Target, PucR C-terminal helix-turn-helix domain-containing protein (Actinomycetes): MSGIARSLARGPELLATLERYYAHDMHRRNTAAALNIHPRTLDYRLQRVRQLTDVDPGSARGVRILSAVVARASSGAWTT
Starting antibody Fv, with H: for the heavy chain and L: for the light chain, each numbered sequentially: VH: EVKLEESGGGLVQPGGSMKLSCAASGFTSGERLIDWVRQSPEKGLEWVAEIYYLEGYEAIHYAESVKGRFTVSRDDSKSSVYLQMNSLRAEDTGIYYCSGEDDAYWGQGTLVTVSA VL: QVVLTQSPGIMSASPGEKVTITCSASSSVSYMYWFQQKPGTSPKLWIYSTSDLASGVPARFRGSGSGTSYSLTISRMEAEDAATYYCQQASIGSQTFGGGTKLEIK

Modelled complex:
Amino acid sequence: MSGIARSLARGPELLATLERYYAHDMHRRNTAAALNIHPRTLDYRLQRVRQLTDVDPGSARGVRILSAVVARASSGAWTT
Amino acid sequence: EVKLEESGGGLVQPGGSMKLSCAASGFTSGERLIDWVRQSPEKGLEWVAEIYYLEGYEAIHYAESVKGRFTVSRDDSKSSVYLQMNSLRAEDTGIYYCSGEDDAYWGQGTLVTVSA
Amino acid sequence: QVVLTQSPGIMSASPGEKVTITCSASSSVSYMYWFQQKPGTSPKLWIYSTSDLASGVPARFRGSGSGTSYSLTISRMEAEDAATYYCQQASIGSQTFGGGTKLEIK
Repeated sequence: MSGIARSLARGPELLATLERYYAHDMHRRNTAAALNIHPRTLDYRLQRVRQLTDVDPGSARGVRILSAVVARASSGAWTT
Repeated sequence: EVKLEESGGGLVQPGGSMKLSCAASGFTSGERLIDWVRQSPEKGLEWVAEIYYLEGYEAIHYAESVKGRFTVSRDDSKSSVYLQMNSLRAEDTGIYYCSGEDDAYWGQGTLVTVSA
Repeated sequence: QVVLTQSPGIMSASPGEKVTITCSASSSVSYMYWFQQKPGTSPKLWIYSTSDLASGVPARFRGSGSGTSYSLTISRMEAEDAATYYCQQASIGSQTFGGGTKLEIK
């Protein structure tokens, strides 16, 4: 978990990409539209995630691991 | 709409050098993904290099067949990407395209001929 | 590294026939891209991310597949579909293209 979060921090756009990807149920076209990027650029970013974390964001394992990382990062952006 | 235009091709002897340009217009963000691809009758379509960049980040990769001989660079003030080709070989002969974010338009291509 | 083998290399189809072009990968890939090229022009992105049609591509085209087996299908051949079609896998730093399939109209 913490190693994966550290790897994703090396590309700050990657965490936002994953958050949108899972929010849109891994629909690539809808995710790309929400991020205002071309679907080919989205595919590139998702490959970067896999290279940096050794976790495929489109796999069942990837959903479980990476959505938890995204959730933790989102709650850490707010301090109450 | 993205528009790409390649230039700089021509005839060159083996071992020579040449620099290709890819002039881009119509991009709507600071993020760019640009590929160089070449085409020849013998090998068909062959990926040569890629550059991905956005503010604060740049990644460049090369096909194994050109690594160490070709260099990609960019000039943001001219909205251009370049392919510097050194130590050219006969097998580098082909039409060179740049393709961008949309990939709907690859440009018209520029012919590179490496011949003695 | 990943070798893409297209089949057939050349084929002909009459108007209205169903056309299927295959692309086989030597190892598993995540997505397949397809390009259309007509003589004297540059390739055009036709299908991206395996199954999504590029802008302006007629609905008679379909992309499908996963792992090592991918296909491009035309439900009803039209004269303007005569072209060469290439598949591409776009792994970062190691992209490859298939050898192409030349589709001719009878």

Structures and binding outcomes here are all computed, not measured, so every effect described is a model's prediction.

### Mutant 1: L:A90H + L:I92W

This mutant pairs two changes in CDR-L3, L:A90H and L:I92W, and comes out far behind the parent sequence in the prediction. In the parent, L:Ala90 and L:Ile92 each make a backbone hydrogen bond to target Gln47, and the L:Ile92 side chain also packs against target Tyr44, Gln47, Arg48 and Gln51. The mutant's modelled placement is too uncertain to read new contacts. A likely reason is size: both replacements are much bulkier than the residues they displace. The parent sequence stays as it was.

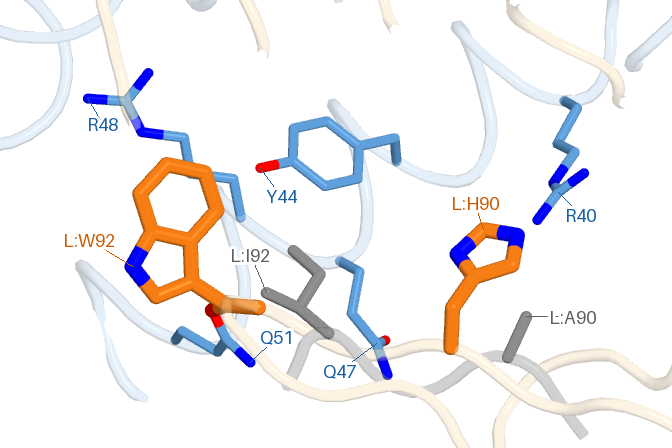
Close-up of L:A90H and L:I92W, with old side chains in gray, new ones in orange and target residues Arg40, Tyr44, Gln47, Arg48 and Gln51 in blue. These views use one predicted model apiece and draw its polar contacts as dashes; only those that persist from model to model count as bonds in the text.

### Mutant 2: H:Y57L + L:L53F

H:Y57L in CDR-H2 is combined with L:L53F in CDR-L2, and the pair is predicted to impair binding greatly. H:Tyr57 hydrogen-bonds to target Arg48 and packs against it, whereas L:Leu53 has no lasting contact with the target. Leucine is greasy but has neither an aromatic ring nor a polar group, which probably makes it a poor partner for a charged arginine. The model gives no reliable pose, and L:L53F may contribute too. Neither change is kept.

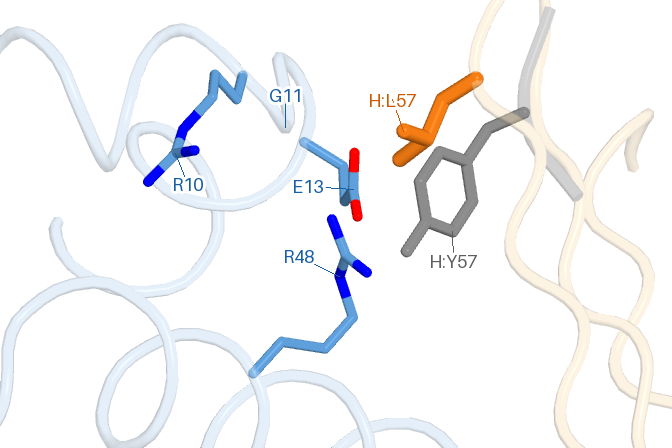
Close-up of H:Y57L, with target residues Arg10, Gly11, Glu13 and Arg48.

### Mutant 3: H:Y57D + L:A90N

Here H:Y57D puts an acid at the same CDR-H2 position, alongside L:A90N in CDR-L3. The modelled interface deteriorates, plainly though not as severely as in the previous mutant. Aspartate has the opposite charge to target Arg48, but it is small and lacks the ring that H:Tyr57 lays against that residue, so charge alone may not make up for the lost packing. L:Ala90 contacts target Gln47 through its backbone, and any effect of the asparagine cannot be separated out. The new pose is uncertain, and the parent sequence is retained.

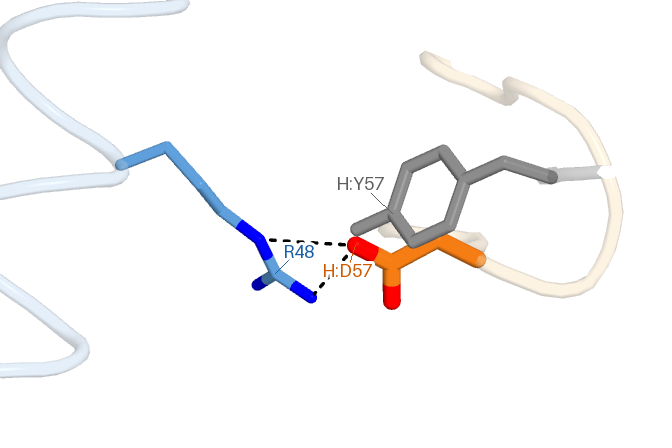
Close-up of H:Y57D, with target residue Arg48.

### Mutant 4: H:Y52L + L:Y33A

The changes are H:Y52L in CDR-H2 and L:Y33A in CDR-L1. Together they are predicted to diminish binding strongly. Two tyrosines disappear at once: H:Tyr52, which packs on target Tyr44, and L:Tyr33, which hydrogen-bonds to target Asp43. Leucine can still offer a greasy surface, but not an aromatic one, and alanine has no side-chain group able to hydrogen-bond. Which loss matters more is unresolved, since the model finds no dependable placement. The parent sequence carries on unchanged.

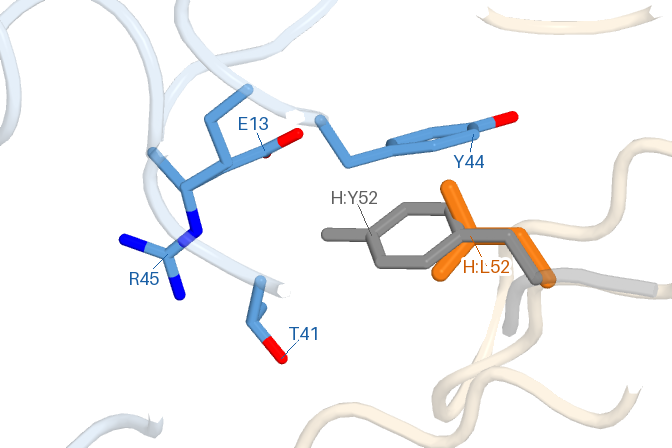
Close-up of H:Y52L, laid onto the earlier design's pose, with target residues Glu13, Thr41, Tyr44 and Arg45.

### Mutant 5: H:Y52V + L:Y48A

H:Y52V revisits the CDR-H2 tyrosine, and L:Y48A trims a framework tyrosine beside CDR-L2. The mutant falls far behind in the prediction. H:Tyr52 covers target Tyr44 and L:Tyr48 packs on target Pro39, so each change replaces a broad aromatic surface with a small aliphatic one. That loss of contact area is a reasonable explanation, although the modelled pose is too unsure to show what replaces it. Both tyrosines remain in the parent sequence.

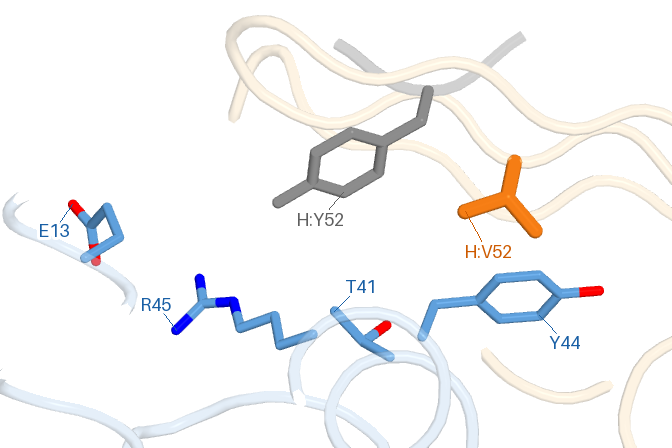
Close-up of H:Y52V, with target residues Glu13, Thr41, Tyr44 and Arg45.

### Mutant 6: H:E50F + H:Y52I + L:S49D

Three changes come together: H:E50F and H:Y52I in CDR-H2, and L:S49D in CDR-L2. Binding is predicted to suffer a large loss. In the parent sequence, H:Glu50 hydrogen-bonds to target Tyr44, H:Tyr52 packs on that same tyrosine, and L:Ser49 hydrogen-bonds to target Asp43. An aspartate at L:49 would bring a second negative charge near Asp43, which probably repels. No trustworthy pose emerges, so the damage cannot be divided among the three, and none is adopted.

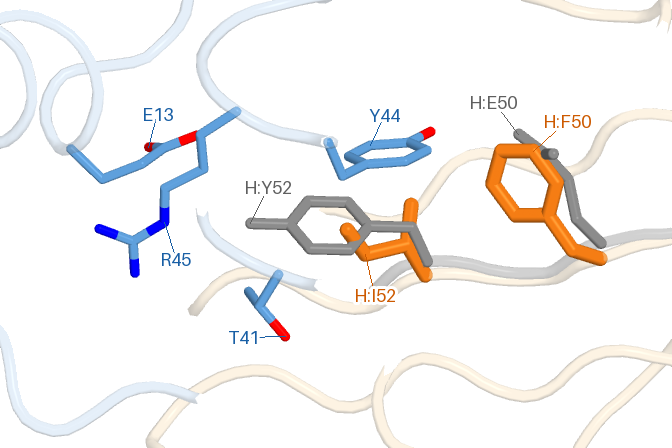
Close-up of H:E50F and H:Y52I, laid onto the earlier design's pose, with target residues Glu13, Thr41, Tyr44 and Arg45.

### Mutant 7: H:L33M + H:Y57R

H:L33M in CDR-H1 joins H:Y57R in CDR-H2, and the mutant comes out behind in the prediction, by a plain margin. This time the contacts can be read. H:Met33 still packs on target Tyr44, as H:Leu33 does. H:Arg57, however, loses the hold that H:Tyr57 has on target Arg48, plausibly because two positive charges repel. The salt bridge between H:Asp35 and target Arg40 disappears as well. The parent sequence keeps its leucine and tyrosine.

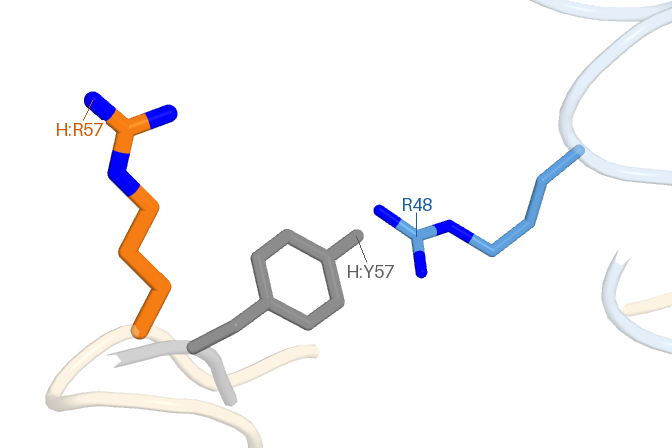
Close-up of H:Y57R, with target residue Arg48.

### Mutant 8: H:Y52H + L:Y33M + L:S91T

This mutant carries H:Y52H in CDR-H2, L:Y33M in CDR-L1 and L:S91T in CDR-L3. It is predicted to impair binding by a wide margin. Histidine keeps a ring at H:52, but a smaller and more polar one than the tyrosine that packs on target Tyr44. Methionine at L:33 gives up the hydroxyl of a residue that hydrogen-bonds to target Asp43, while L:Ser91 has only a marginal contact with target Gln47. The placement is unreliable, so the cause stays open and the parent sequence stands.

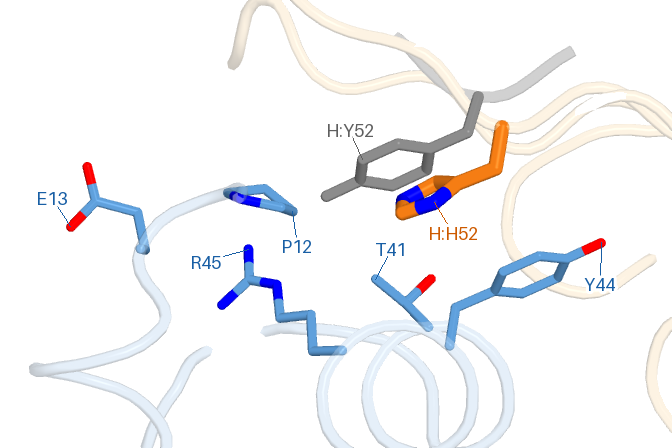
Close-up of H:Y52H, with target residues Pro12, Glu13, Thr41, Tyr44 and Arg45.

### Mutant 9: H:Y52L + L:Y33H + L:Y48F

H:Y52L returns, now with L:Y33H in CDR-L1 and L:Y48F in the framework. The modelled interface again deteriorates sharply. L:Y48F is the mildest change, removing only a hydroxyl from a residue that packs on target Pro39. The loss of the aromatic ring over target Tyr44 at H:52 is the likelier problem, but the replacement of L:Tyr33, the partner of target Asp43, could also contribute. With no dependable pose, this remains an inference. Nothing is carried forward.

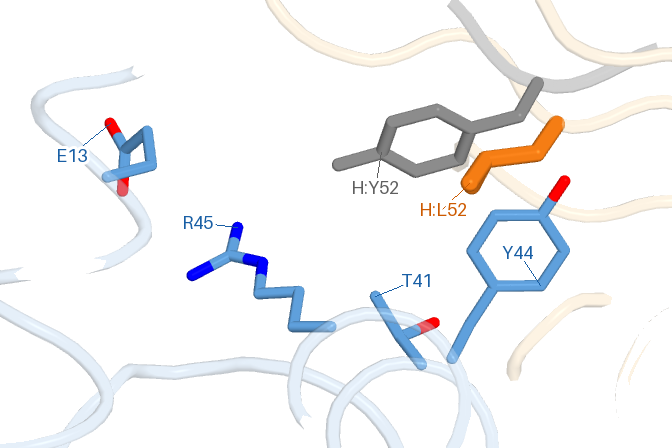
Close-up of H:Y52L, with target residues Glu13, Thr41, Tyr44 and Arg45.

### Mutant 10: H:D35S + H:Y52G + L:L53G

The changes are H:D35S in CDR-H1, H:Y52G in CDR-H2 and L:L53G in CDR-L2. Predicted binding drops heavily. Serine has no charge with which to keep the salt bridge from H:Asp35 to target Arg40, and glycine has no side chain to pack on target Tyr44. L:Leu53 makes no lasting target contact to begin with. The first two losses offer a sensible explanation, though the model cannot place the mutant securely. The parent sequence is unchanged.

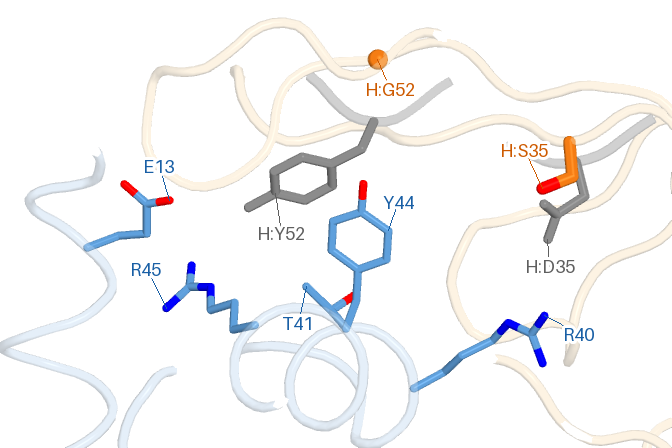
Close-up of H:D35S and H:Y52G, laid onto the earlier design's pose, with target residues Glu13, Arg40, Thr41, Tyr44 and Arg45.

### Mutant 11: H:E31I + H:Y57G + L:S91R

H:E31I in CDR-H1, H:Y57G in CDR-H2 and L:S91R in CDR-L3 are tested together, and the mutant ends far behind in the prediction. Isoleucine is uncharged, so it cannot maintain the salt bridge that H:Glu31 forms with target Arg45. Glycine removes the ring and hydroxyl that H:Tyr57 presents to target Arg48. L:S91R also adds a positive charge facing an arginine-rich surface. The pose is too doubtful to rank these effects, and all three changes are dropped.

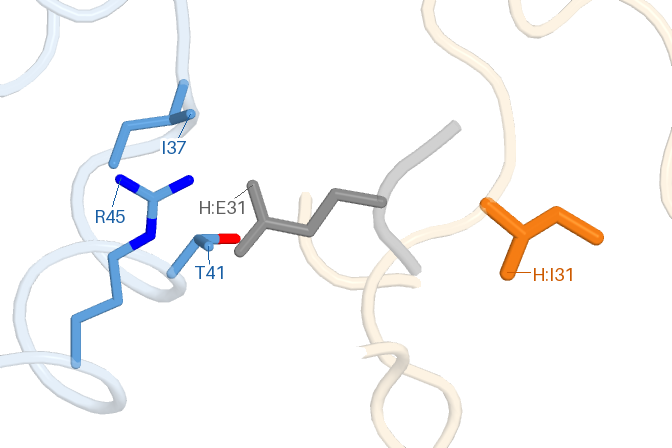
Close-up of H:E31I, laid onto the earlier design's pose, with target residues Ile37, Thr41 and Arg45.

### Mutant 12: H:G30D + H:E101G

H:G30D in CDR-H1 is paired with H:E101G in CDR-H3, and the mutant is predicted to improve binding. The local contacts do not explain why. H:Asp30 gains no lasting target contact, and H:Gly101 keeps only a slight touch on target His38, where H:Glu101 packs and makes a backbone hydrogen bond. Elsewhere, L:Ser49 now packs on target Arg28 and L:Gln95 hydrogen-bonds to target Arg40. An added negative charge near a basic target may help in general. Both changes enter the new parent sequence.

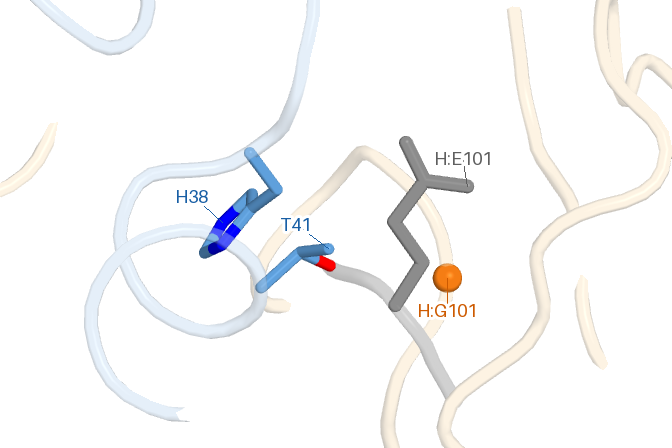
Close-up of H:E101G, with target residues His38 and Thr41.

### Mutant 13: H:L54Y + H:E55P + L:I92F

Built on that parent, this mutant adds H:L54Y and H:E55P in CDR-H2 and L:I92F in CDR-L3. It comes out ahead in the prediction, and the binder shifts on the target. H:Leu54 packs on target Glu13; H:Tyr54 instead packs on target Gly11 and Pro12 and hydrogen-bonds to Arg48, a mix of contacts that suits tyrosine's ring and hydroxyl. L:Phe92 packs on target Asp43, Tyr44 and Gln47, but the backbone bond to Gln47 is lost. H:Pro55 has no lasting contact. H:Glu50 gains a salt bridge with target Arg40, while L:Tyr33 and L:Tyr48 lose their contacts with Asp43 and Pro39. All three changes are carried forward.

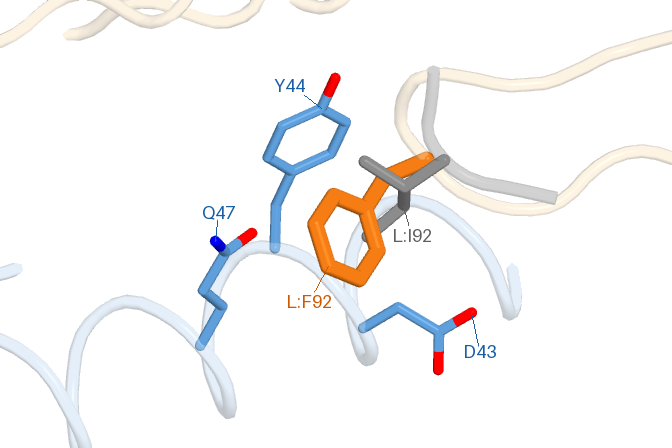
Close-up of L:I92F, with the old binder laid onto the new pose and target residues Asp43, Tyr44 and Gln47.

### Mutant 14: H:G101E + L:Y33E + L:S49T

H:G101E restores the starting residue in CDR-H3, while L:Y33E and L:S49T alter CDR-L1 and CDR-L2. The modelled interface improves again. In the shifted pose, L:Tyr33 packs on target His38 and hydrogen-bonds to it; L:Glu33 keeps the hydrogen bond without the packing, and L:Tyr31 now packs on His38. L:Ser49 sits against target Arg29, whereas L:Thr49 packs on Pro39, where its extra methyl group may help. H:Glu101 has no lasting contact, as with the glycine before it. The three changes join the parent sequence, with no way to apportion the gain.

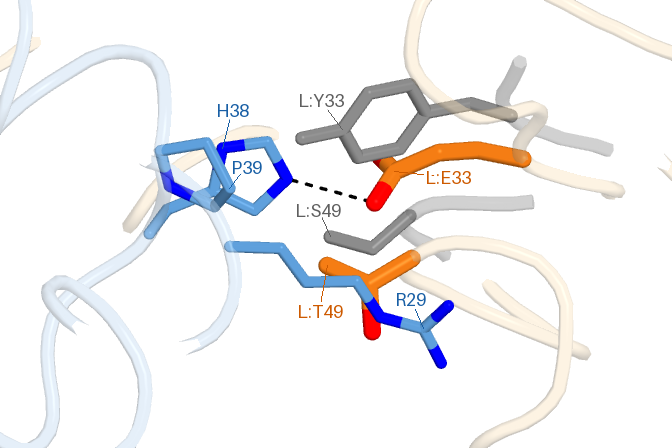
Close-up of L:Y33E and L:S49T, with target residues Arg29, His38 and Pro39.

### Mutant 15: L:S30H + L:G93S

L:S30H in CDR-L1 and L:G93S in CDR-L3 are predicted to diminish binding greatly. L:Ser30 hydrogen-bonds to target Arg28; L:His30 packs on that arginine instead, perhaps a worse match because histidine is bulkier and can carry a positive charge. L:Ser93 makes the same slight contact with target Tyr44 as L:Gly93, and L:Asp52 even gains a salt bridge with target Arg29. These contacts do not account for so large a drop. The parent sequence keeps both original residues.

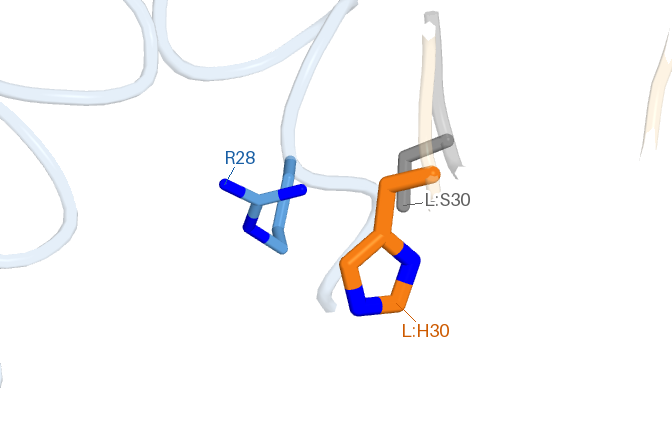
Close-up of L:S30H, with target residue Arg28.

### Mutant 16: H:E31D + L:F92S

H:E31D in CDR-H1 and L:F92S in CDR-L3 leave the mutant far behind in the prediction. H:Asp31 retains the packing on target Pro12 and the salt bridge with Arg45 made by H:Glu31. L:Ser92, by contrast, loses all of L:Phe92's packing on target Asp43, Tyr44 and Gln47, so the small polar side chain is the likelier culprit, although the changes are not tested separately. New contacts from H:Asp102 to His38 and L:Asp52 to Arg29 do not compensate. Neither change is kept.

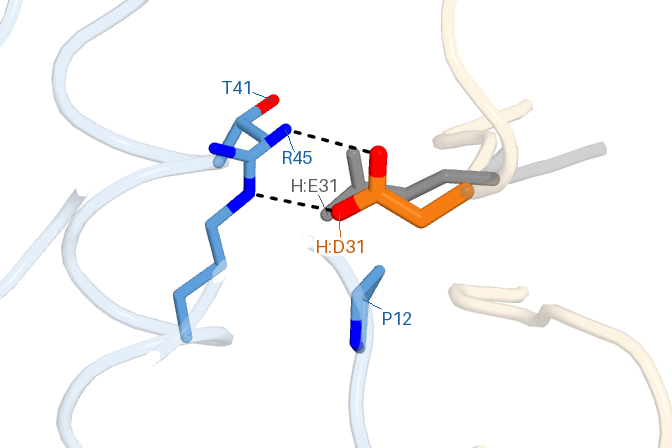
Close-up of H:E31D, with target residues Pro12, Thr41 and Arg45.

### Mutant 17: H:D35E + H:Y54T + H:Y57Q

H:D35E in CDR-H1 accompanies H:Y54T and H:Y57Q in CDR-H2, and binding is predicted to be far weaker. H:Glu35 keeps the charge that pairs with target Arg40, but on a longer side chain. H:Tyr54 packs on target Gly11 and Pro12 and bonds to Arg48; H:Tyr57 packs on Arg48 and Gln51 and bonds to Gln51. Losing two aromatic rings is a probable cause, though the pose is unreliable. The parent sequence remains that of mutant 14.

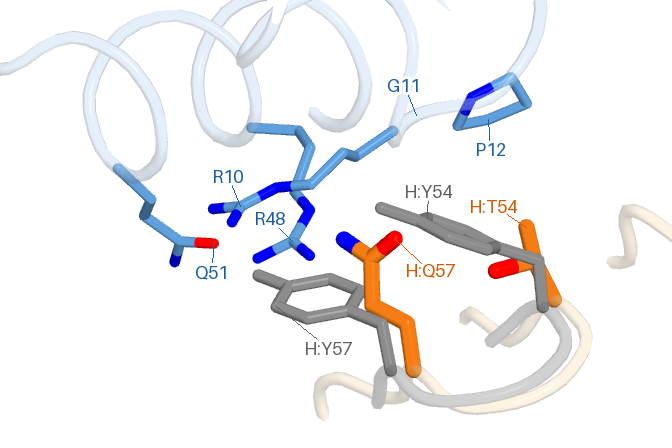
Close-up of H:Y54T and H:Y57Q, with target residues Arg10, Gly11, Pro12, Arg48 and Gln51.

### The best design and what this target wants

Mutant 14 is the overall best, predicted to bind far better than the starting antibody: VH: EVKLEESGGGLVQPGGSMKLSCAASGFTSDERLIDWVRQSPEKGLEWVAEIYYYPGYEAIHYAESVKGRFTVSRDDSKSSVYLQMNSLRAEDTGIYYCSGEDDAYWGQGTLVTVSA VL: QVVLTQSPGIMSASPGEKVTITCSASSSVSYMEWFQQKPGTSPKLWIYTTSDLASGVPARFRGSGSGTSYSLTISRMEAEDAATYYCQQASFGSQTFGGGTKLEIK

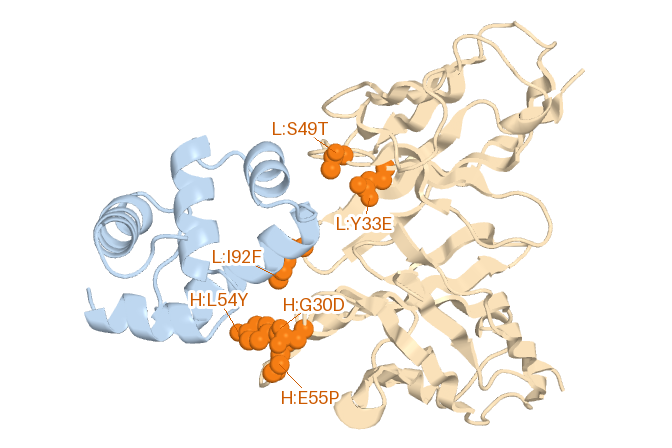
The whole final complex, with the target in pale blue, the binder in pale orange and side chains that differ from the start as orange spheres.

The predictions favor an aromatic, acid-bearing heavy chain against this arginine-rich helical surface. Tyrosine suits H:52, against target Tyr44, and H:57, against Arg48 and Gln51; every substitute tried at either position accompanies a loss, though always alongside other changes. Tyrosine at H:54 also looks favorable, reaching Gly11, Pro12 and Arg48.

Acids are best kept at H:31, H:35 and H:50, where they pair with Arg45, Arg40 and Arg40 respectively. Aspartate at H:31 preserves the modelled contacts, so glutamate's advantage there is unproven. Position H:101 tolerates glycine or glutamate in improved mutants and seems less decisive.

In the light chain, phenylalanine at L:92 fits the shifted pose, while tryptophan in the original pose and serine in the later one both accompany large losses. Glutamate at L:33, facing His38, and threonine at L:49, against Pro39, belong to the best design, but their separate effects are unknown. The predictions advise against shrinking the aromatic contacts, placing positive charge beside the target's arginines, or adding an acid at L:49 near Asp43.